Mutations in a minibinder against baculoviral IAP repeat-containing protein 5

The starting design is a 66-residue, three-helix minibinder that sits against a largely hydrophobic face of baculoviral IAP repeat-containing protein 5 (survivin). All structures and binding outcomes described here are computed predictions, not measurements.

Target sequence: MGAPSLPRAWQLYLKEHRVSTFKNWPFVNGCSCTPERMAEAGFIHCPTENEPDLAQCFFCFKELEGWEPDDNPIEEHKKHSSGCAFLSVKKQFEELTLSEFLKLDKERAKNKIAKETNSKQKEFEETAAKVRQAMEQLAALE

Starting design: LARVMEMFGEGYGKLNERQQAKAEEYLPPAVFKAADYDFESEEDPEKSFLKTSNDIFAKVIEEDNQ

Folding the sequences together gives this model.
């Protein structure tokens, strides 16, 4: 079941779409952090060359890696992002009213903006640190 | 919610990938406004949401024709 003509961000409210993101995920048979359980906890698979097990919550955008077979995805999500509103949602997507969905998606959009802002702030601070280091090195020549 | 999303998807799905990306730029402000909707109002929120969505789709199509 899906809503094939929806924005990607809205498709991810459906567990089956989140499950489908897990490609070459190493924890399948006999593990606690299977793709099904990862998706139930809100995660999507976001692999990179250096981080093949990187998973991100579609709602709060918290990124977690270093997964082990016995990890409980819901508990790891609560531990590292206790304020994520998705963890409090007990209804299936289809069971939400439009009002409930819009309030959730407003929160998701605010979370995305906050993550992008933090990333830009870190970028700025790293650049500023490099400039200060360069100025200190020049001053030391005197 | 499923029926509303099916109606949204009929309009959204007619857009090409470029138009869909543009529509997604306009959606967050519309969601923010709709989420703050005063439900003591007598206005039908499903109709209002779908109208706003269709206005966005028409806007991105018109911009693409320039």
């Amino acid at each position: 079941m899906g809503a094939p003509s929806l924005p990607r961000a809205w498709q991810l409210y459906l567990k089956e779409h989140r499950v489908s993101t897990f490609k070459n995920w190493p924890f399948v048979n006999g593990c606690s952090c299977t793709p099904e359980r990862m998706a139930e906890a809100g995660f999507i698979h976001c692999p990179t060359e250096n981080e093949p097990d990187l998973a991100q919550c579609f709602f709060c955008f918290k990124e977690l890696e270093g997964w082990e077979p016995d990890d409980n995805p819901i508990e790891e999500h609560k531990k590292h992002s206790s304020g994520c509103a998705f963890l409090s949602v007990k209804k299936q997507f289809e069971e939400l009213t439009l009002s409930e969905f819009l309030k959730l998606d407003k929160e998701r959009a605010k979370n995305k903006i906050a993550k992008e802002t933090n990333s830009k702030q870190k970028e700025f601070e790293e650049t500023a640190a490099k400039v200060r280091q360069a100025m200190e090195q020049l001053a030391a020549l005197e | 919610l499923a029926r509303v999303m099916e109606m949204f998807g009929e309009g959204y799905g007619k857009l090409n990938e470029r138009q869909q990306a543009k529509a997604e730029e306009y959606l967050p402000p519309a969601v923010f406004k709709a989420a703050d909707y005063d439900f003591e109002s007598e206005e039908d929120p499903e109709k209002s949401f779908l109208k706003t969505s269709n206005d966005i789709f028409a806007k991105v199509i018109e911009e693409d024709n320039q």

The binder's Leu1, Val4, Met5 and Phe49 together cover a patch formed by target Leu6, Trp10, Phe93, Leu96, Leu98, Phe101 and Leu102. On one side, binder Phe8, Tyr12 and Glu24 gather around target Pro7. On the other, binder Val31, Phe32 and Ala35 lie along the target helix from Leu102 to Lys110, and binder Asp36 forms a salt bridge with target Lys106. Each mutant is made from, and compared with, the current lead, meaning the best design so far.

(1) With P28Q in place, predicted binding rises. Pro28, in binder helix 2, has no stable contact with the target, whereas glutamine just reaches target Ala109 and Ile113. Binder Ala35 also gains target Lys103, while binder Val31 loses target Lys106. Replacing proline restores a backbone hydrogen-bond donor, so a more regular helix may matter as much as the added reach. This mutant becomes the current lead.

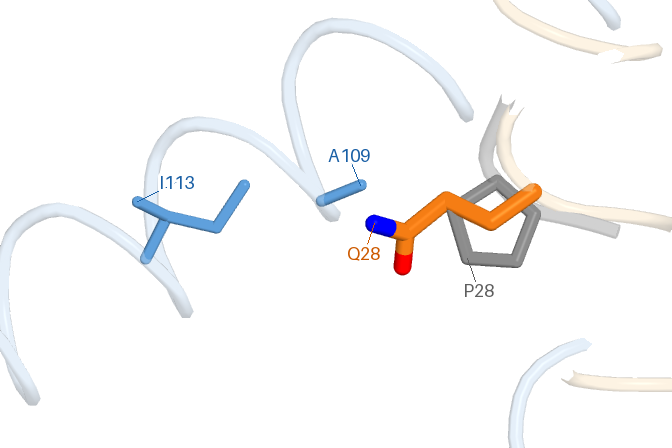
P28Q beside target Ala109 and Ile113, with the old side chain in gray, the new one in orange and target residues in blue. Throughout, dashed lines are the polar contacts of just the one model drawn; the text counts only contacts that most of the models share.

(2) Against the target, G13I with Q28M makes for an essentially unchanged binder in the prediction. In helix 1, Ile13 rests on target Ser5, which glycine only grazed. Met28 settles against target Ala109 but gives up the light contact with Ile113. These closer contacts with small residues at the rim bring no evident net benefit, and neither mutation is kept.

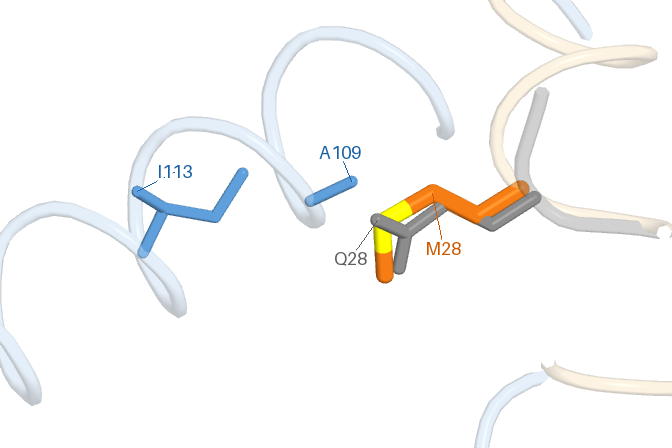
Q28M with target Ala109 and Ile113.

(3) The A35R mutant is predicted to bind less tightly than the current lead. Ala35, in helix 2, nestles among target Leu102, Lys103 and Lys106, but arginine keeps none of these contacts. The binder also loses its Asp36 salt bridge, the contact of Leu27 with target Trp10 and that of Phe32 with target Lys110. A long, positive side chain probably fits poorly in a tight space flanked by lysines.

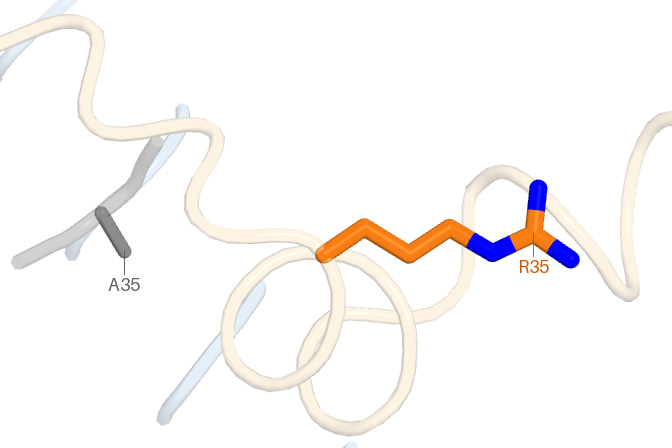
A35R, with the old binder laid onto the new pose and no target residue close enough to draw.

(4) For A35G, the call is that predicted binding is down. Glycine retains only a marginal contact with target Lys106, and binder Val31 loses target Leu102. Removing the methyl group likely costs both packing and helix stability. Taken with the arginine result, this suggests that the site suits a side chain that is small but still fills the gap.

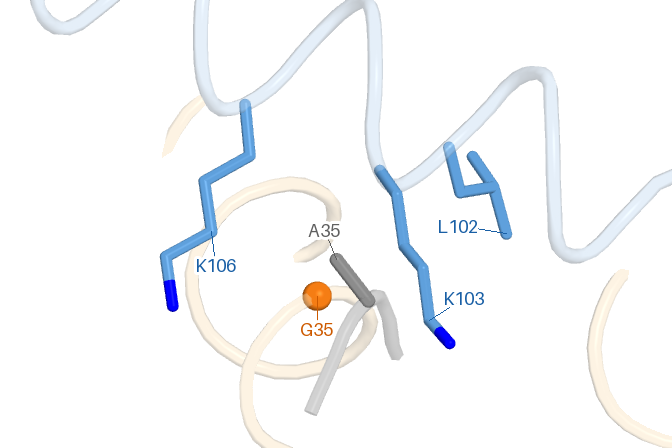
A35G with target Leu102, Lys103 and Lys106.

(5) With Q20V and V31K in place, both in helix 2, modelled binding falls sharply. Position 20 has no lasting target contact in either form. Val31 lies against target Leu102 and Asp105, and lysine holds neither, despite the aspartate's opposite charge. Binder Glu24, Leu27 and Phe32 lose target Pro7, Trp10 and Lys106, respectively, while binder Pro29 gains target Ala109. A charge at a packed position plausibly shifts the helix, although the two mutations are not tested separately.

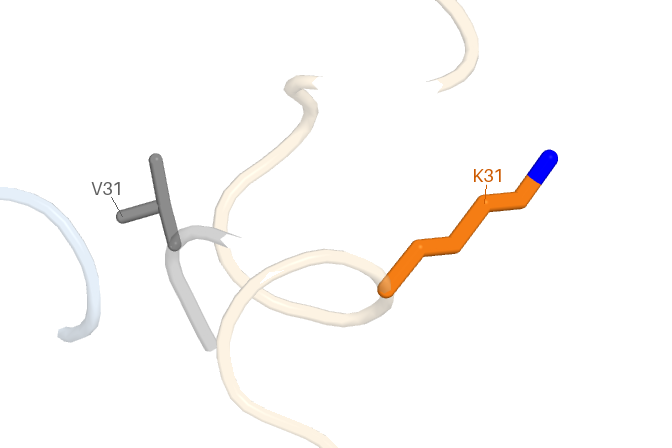
V31K, with the old binder superposed on the new pose and no target residue near enough to show.

(6) Against the target, L1W with F32D makes for a much weaker predicted binder. At the binder's N-terminus, tryptophan keeps target Phe93 and Phe101 but loses Leu96 and Leu98. In helix 2, Phe32 spans target Lys106, Ala109 and Lys110, whereas aspartate only brushes Lys106. Binder Met5 also loses target Phe101, and binder Phe39 loses target Ser99. The lysines may offer more through their hydrocarbon stems than through their charges, but either mutation could account for the decline.

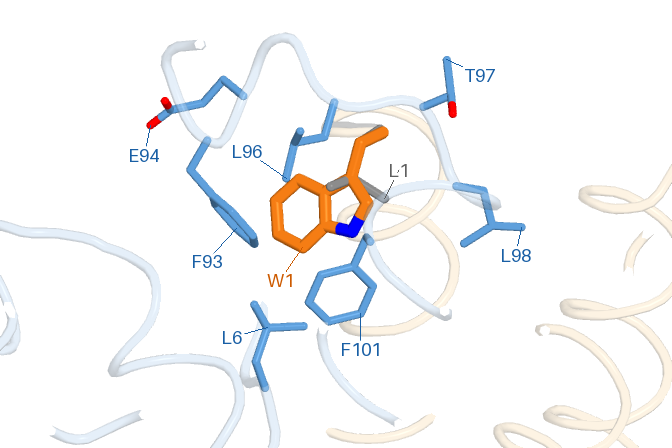
L1W among target residues including Phe93, Leu96, Leu98 and Phe101.

(7) The mutant carrying E24Q and L27F is expected to bind less tightly than the current lead. Both sites are in helix 2. Gln24 sits more loosely on target Pro7 than glutamate does, while Phe27 meets target Trp10 just as leucine does. Looser packing at the proline or an awkward fit of the larger ring could be responsible.

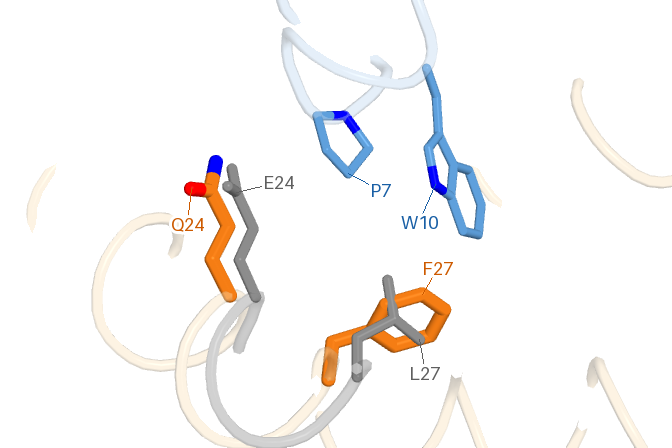
L27F and E24Q with target Pro7 and Trp10.

(8) For E24L with F32I, computed binding is down. Leu24 preserves the contact with target Pro7. Ile32 holds target Lys106 but no longer covers Ala109 and Lys110. The shorter, branched side chain seems unable to span the surface that phenylalanine covers, though losing the charge at binder position 24 may also contribute.

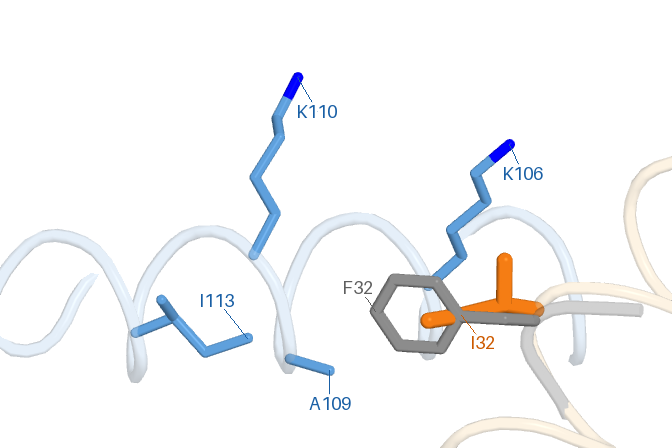
F32I with target Lys106, Ala109, Lys110 and Ile113.

(9) With L1M in place, predicted binding rises. Methionine keeps leucine's contacts with target Phe93, Leu96, Leu98 and Phe101, and adds Thr97. Its longer, unbranched chain probably follows this target loop more closely while remaining hydrophobic. The mutation is carried forward, so the current lead now contains L1M and P28Q.

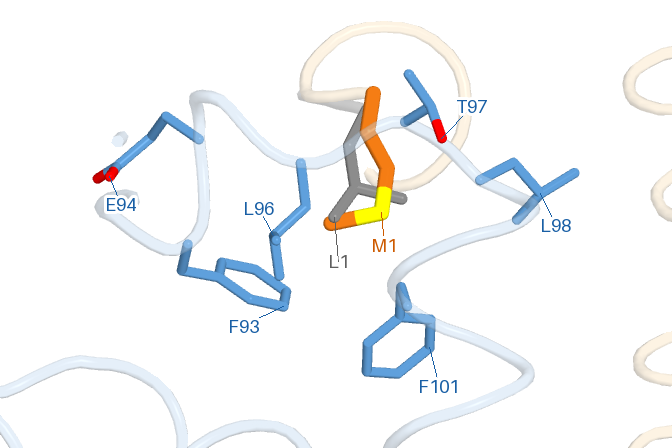
L1M with target Phe93, Glu94, Leu96, Thr97, Leu98 and Phe101.

(10) Against the target, G13S makes for a binder of about the same predicted strength. Like glycine, serine at this helix 1 position only skims target Ser5, and binder Tyr12 loses its contact with that residue. This edge of the interface appears to tolerate a small polar group. The current lead is retained.

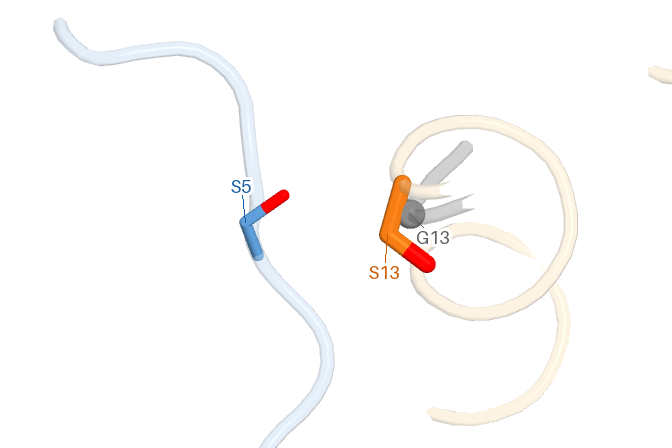
G13S beside target Ser5.

(11) The mutant carrying D38E and S53L is predicted to bind far less tightly than the current lead. Position 38 lies in the loop after binder helix 2, and position 53 is in helix 3. Neither has a persistent target contact before or after, so the contacts do not explain the result. An effect on the binder's own fold is possible.

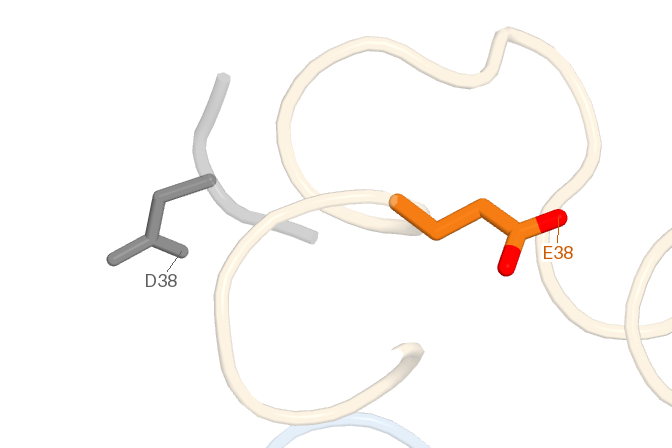
D38E, with the old binder laid onto the new pose and no target residue within drawing range.

(12) For A2S, the call is that predicted binding is flat. Ala2, at the start of helix 1, has no steady partner on the target, and serine just reaches target Glu94. Binder Val31 regains target Lys106, while binder Met1 loses target Thr97. These small changes may offset one another, and the mutation is not kept.

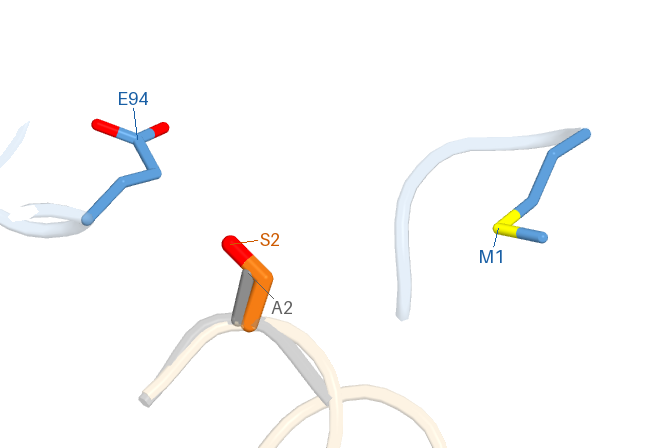
A2S with the target's Met1 and Glu94.

(13) With M1L and G13S in place, modelled binding falls steeply. Returning to leucine removes the contact with target Thr97, while Ser13 now rests against target Ser5. Because G13S alone is neutral and L1M alone is favorable, the loss of methionine is the likelier cause. The modest change in contacts does not explain the size of the drop.

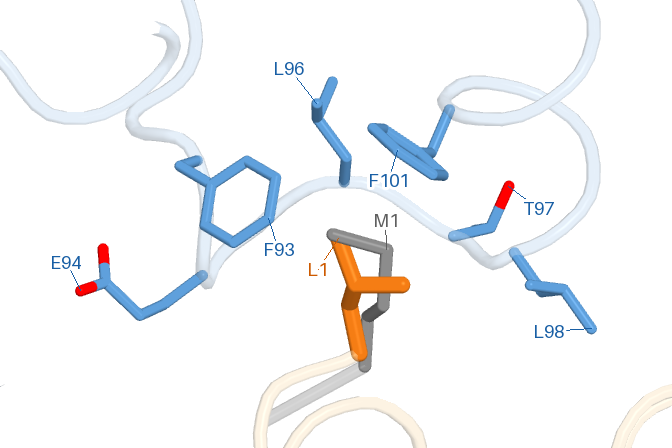
M1L with target residues including Phe93, Thr97, Leu98 and Phe101.

(14) Against the target, F49Q makes for a far poorer predicted binder. Phe49 projects from helix 3 onto target Trp10, Leu98 and Leu102, in the middle of the hydrophobic patch. The mutant cannot be placed reliably on the target, so its contacts are unknown. A polar amide probably cannot replace the ring's packing at the center of the interface.

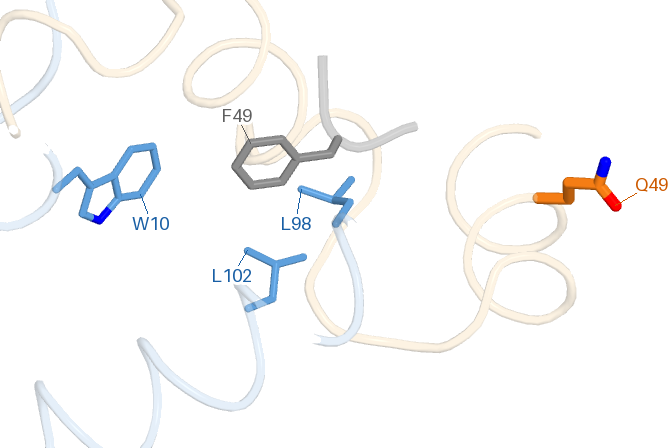
F49Q laid onto the earlier design's pose, with target Trp10, Leu98 and Leu102.

(15) The D55E mutant is expected to bind about as tightly as the current lead. This helix 3 position makes no sustained contact with the target as either residue. The result fits a substitution that preserves charge outside the interface, and Asp55 stays.

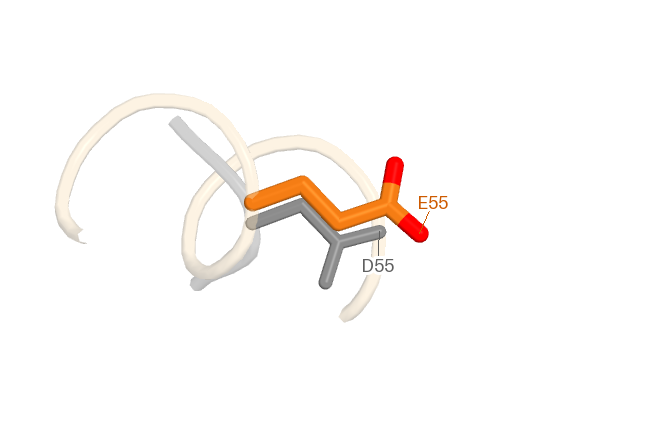
D55E, with no target residue close enough to draw.

(16) For M1W with A35F, computed binding is down by a wide margin. In the current lead, Met1 lies among target residues from Phe93 to Phe101, and Ala35 fits against target Leu102, Lys103 and Lys106. The mutant yields no trustworthy arrangement of the complex. Crowding by the large rings is a reasonable inference, but their effects cannot be separated.

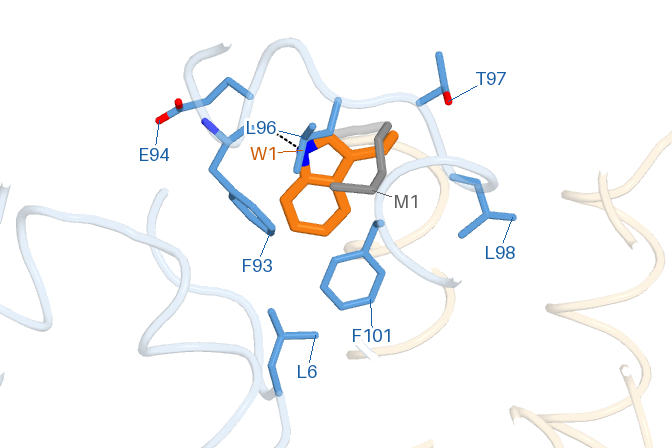
M1W with target residues including Leu6, Phe93, Leu98 and Phe101.

(17) With E46W in place, predicted binding falls. Glu46, in helix 3, lies against target Leu98, whereas tryptophan makes only glancing contact. The bulky ring apparently finds no useful fit here, even beside a hydrophobic target residue.

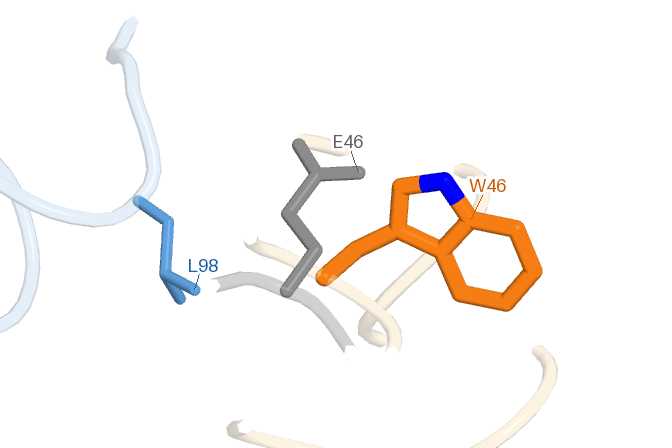
E46W beside target Leu98.

(18) Against the target, E46D leaves predicted binding about unchanged. Aspartate also loosens the contact with target Leu98, so that loosening alone is unlikely to explain the tryptophan result. Modest size or negative charge may matter more at this position. The current lead keeps Glu46.

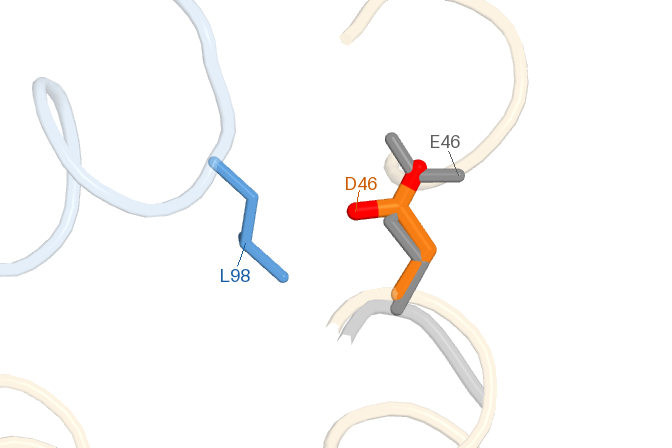
E46D beside target Leu98.

(19) The mutant carrying M5L and P45A is predicted to bind more tightly than the current lead. In helix 1, Leu5 keeps target Trp10 and exchanges Leu6 and Phe101 for Phe93. In helix 3, Pro45 grazes target Leu98, and alanine lightly touches Ser99 as well. Nearby, binder Glu42 now lies against target Thr97 and hydrogen-bonds to the backbone of target Leu98 and Ser99. Removing proline may let the start of helix 3 settle against the target, but neither mutation is tested alone. Both are kept.

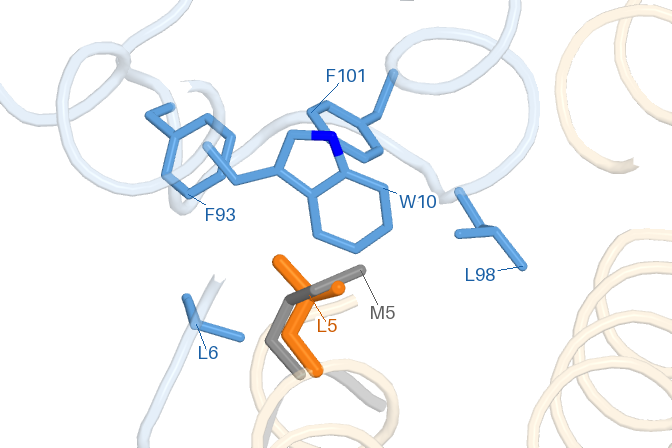
M5L with target Leu6, Trp10, Phe93, Leu98 and Phe101.

The best design overall is mutant 19, which combines L1M, M5L, P28Q and P45A. It is predicted to bind far better than the starting design, and its interface is modelled with confidence.

Final design: MARVLEMFGEGYGKLNERQQAKAEEYLQPAVFKAADYDFESEEDAEKSFLKTSNDIFAKVIEEDNQ

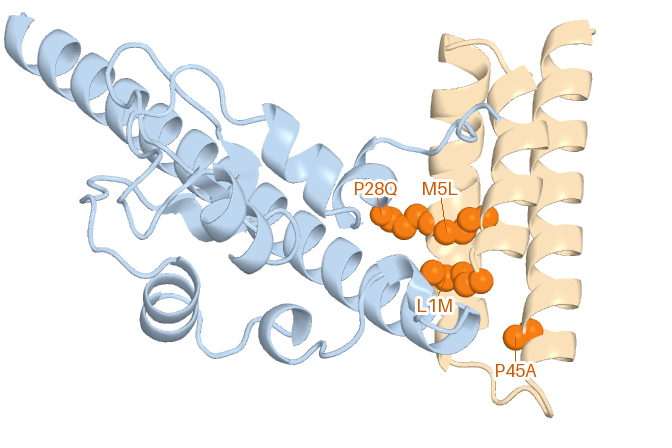
The final complex, with the target in pale blue, the binder in pale orange and side chains that differ from the start as orange spheres.

The predictions favor a binder that covers the target's hydrophobic patch with closely fitting side chains. These include flexible methionine at position 1 against target Phe93, Leu96, Thr97, Leu98 and Phe101, and phenylalanine at 49 against target Trp10, Leu98 and Leu102. Binder Leu5, Phe8 and Leu27 complete the cover of target Trp10, though Phe8 is never varied. Along the target helix, the favored binder has small alanine at 35 and, judging from paired mutations, nonpolar valine at 31 and a broad aromatic ring at 32.

Around this core, the favored design replaces the helical prolines with Gln28 and, alongside M5L, Ala45. It keeps an acidic residue at 46, pairs Asp36 with target Lys106 and directs Glu42 at the target backbone. The predictions disfavor arginine or glycine at 35, glutamine at 49 and tryptophan at 46. They also disfavor the combinations that put tryptophan at 1 or a charge at 31 or 32, as well as D38E with S53L, which lowers predicted binding from outside the interface.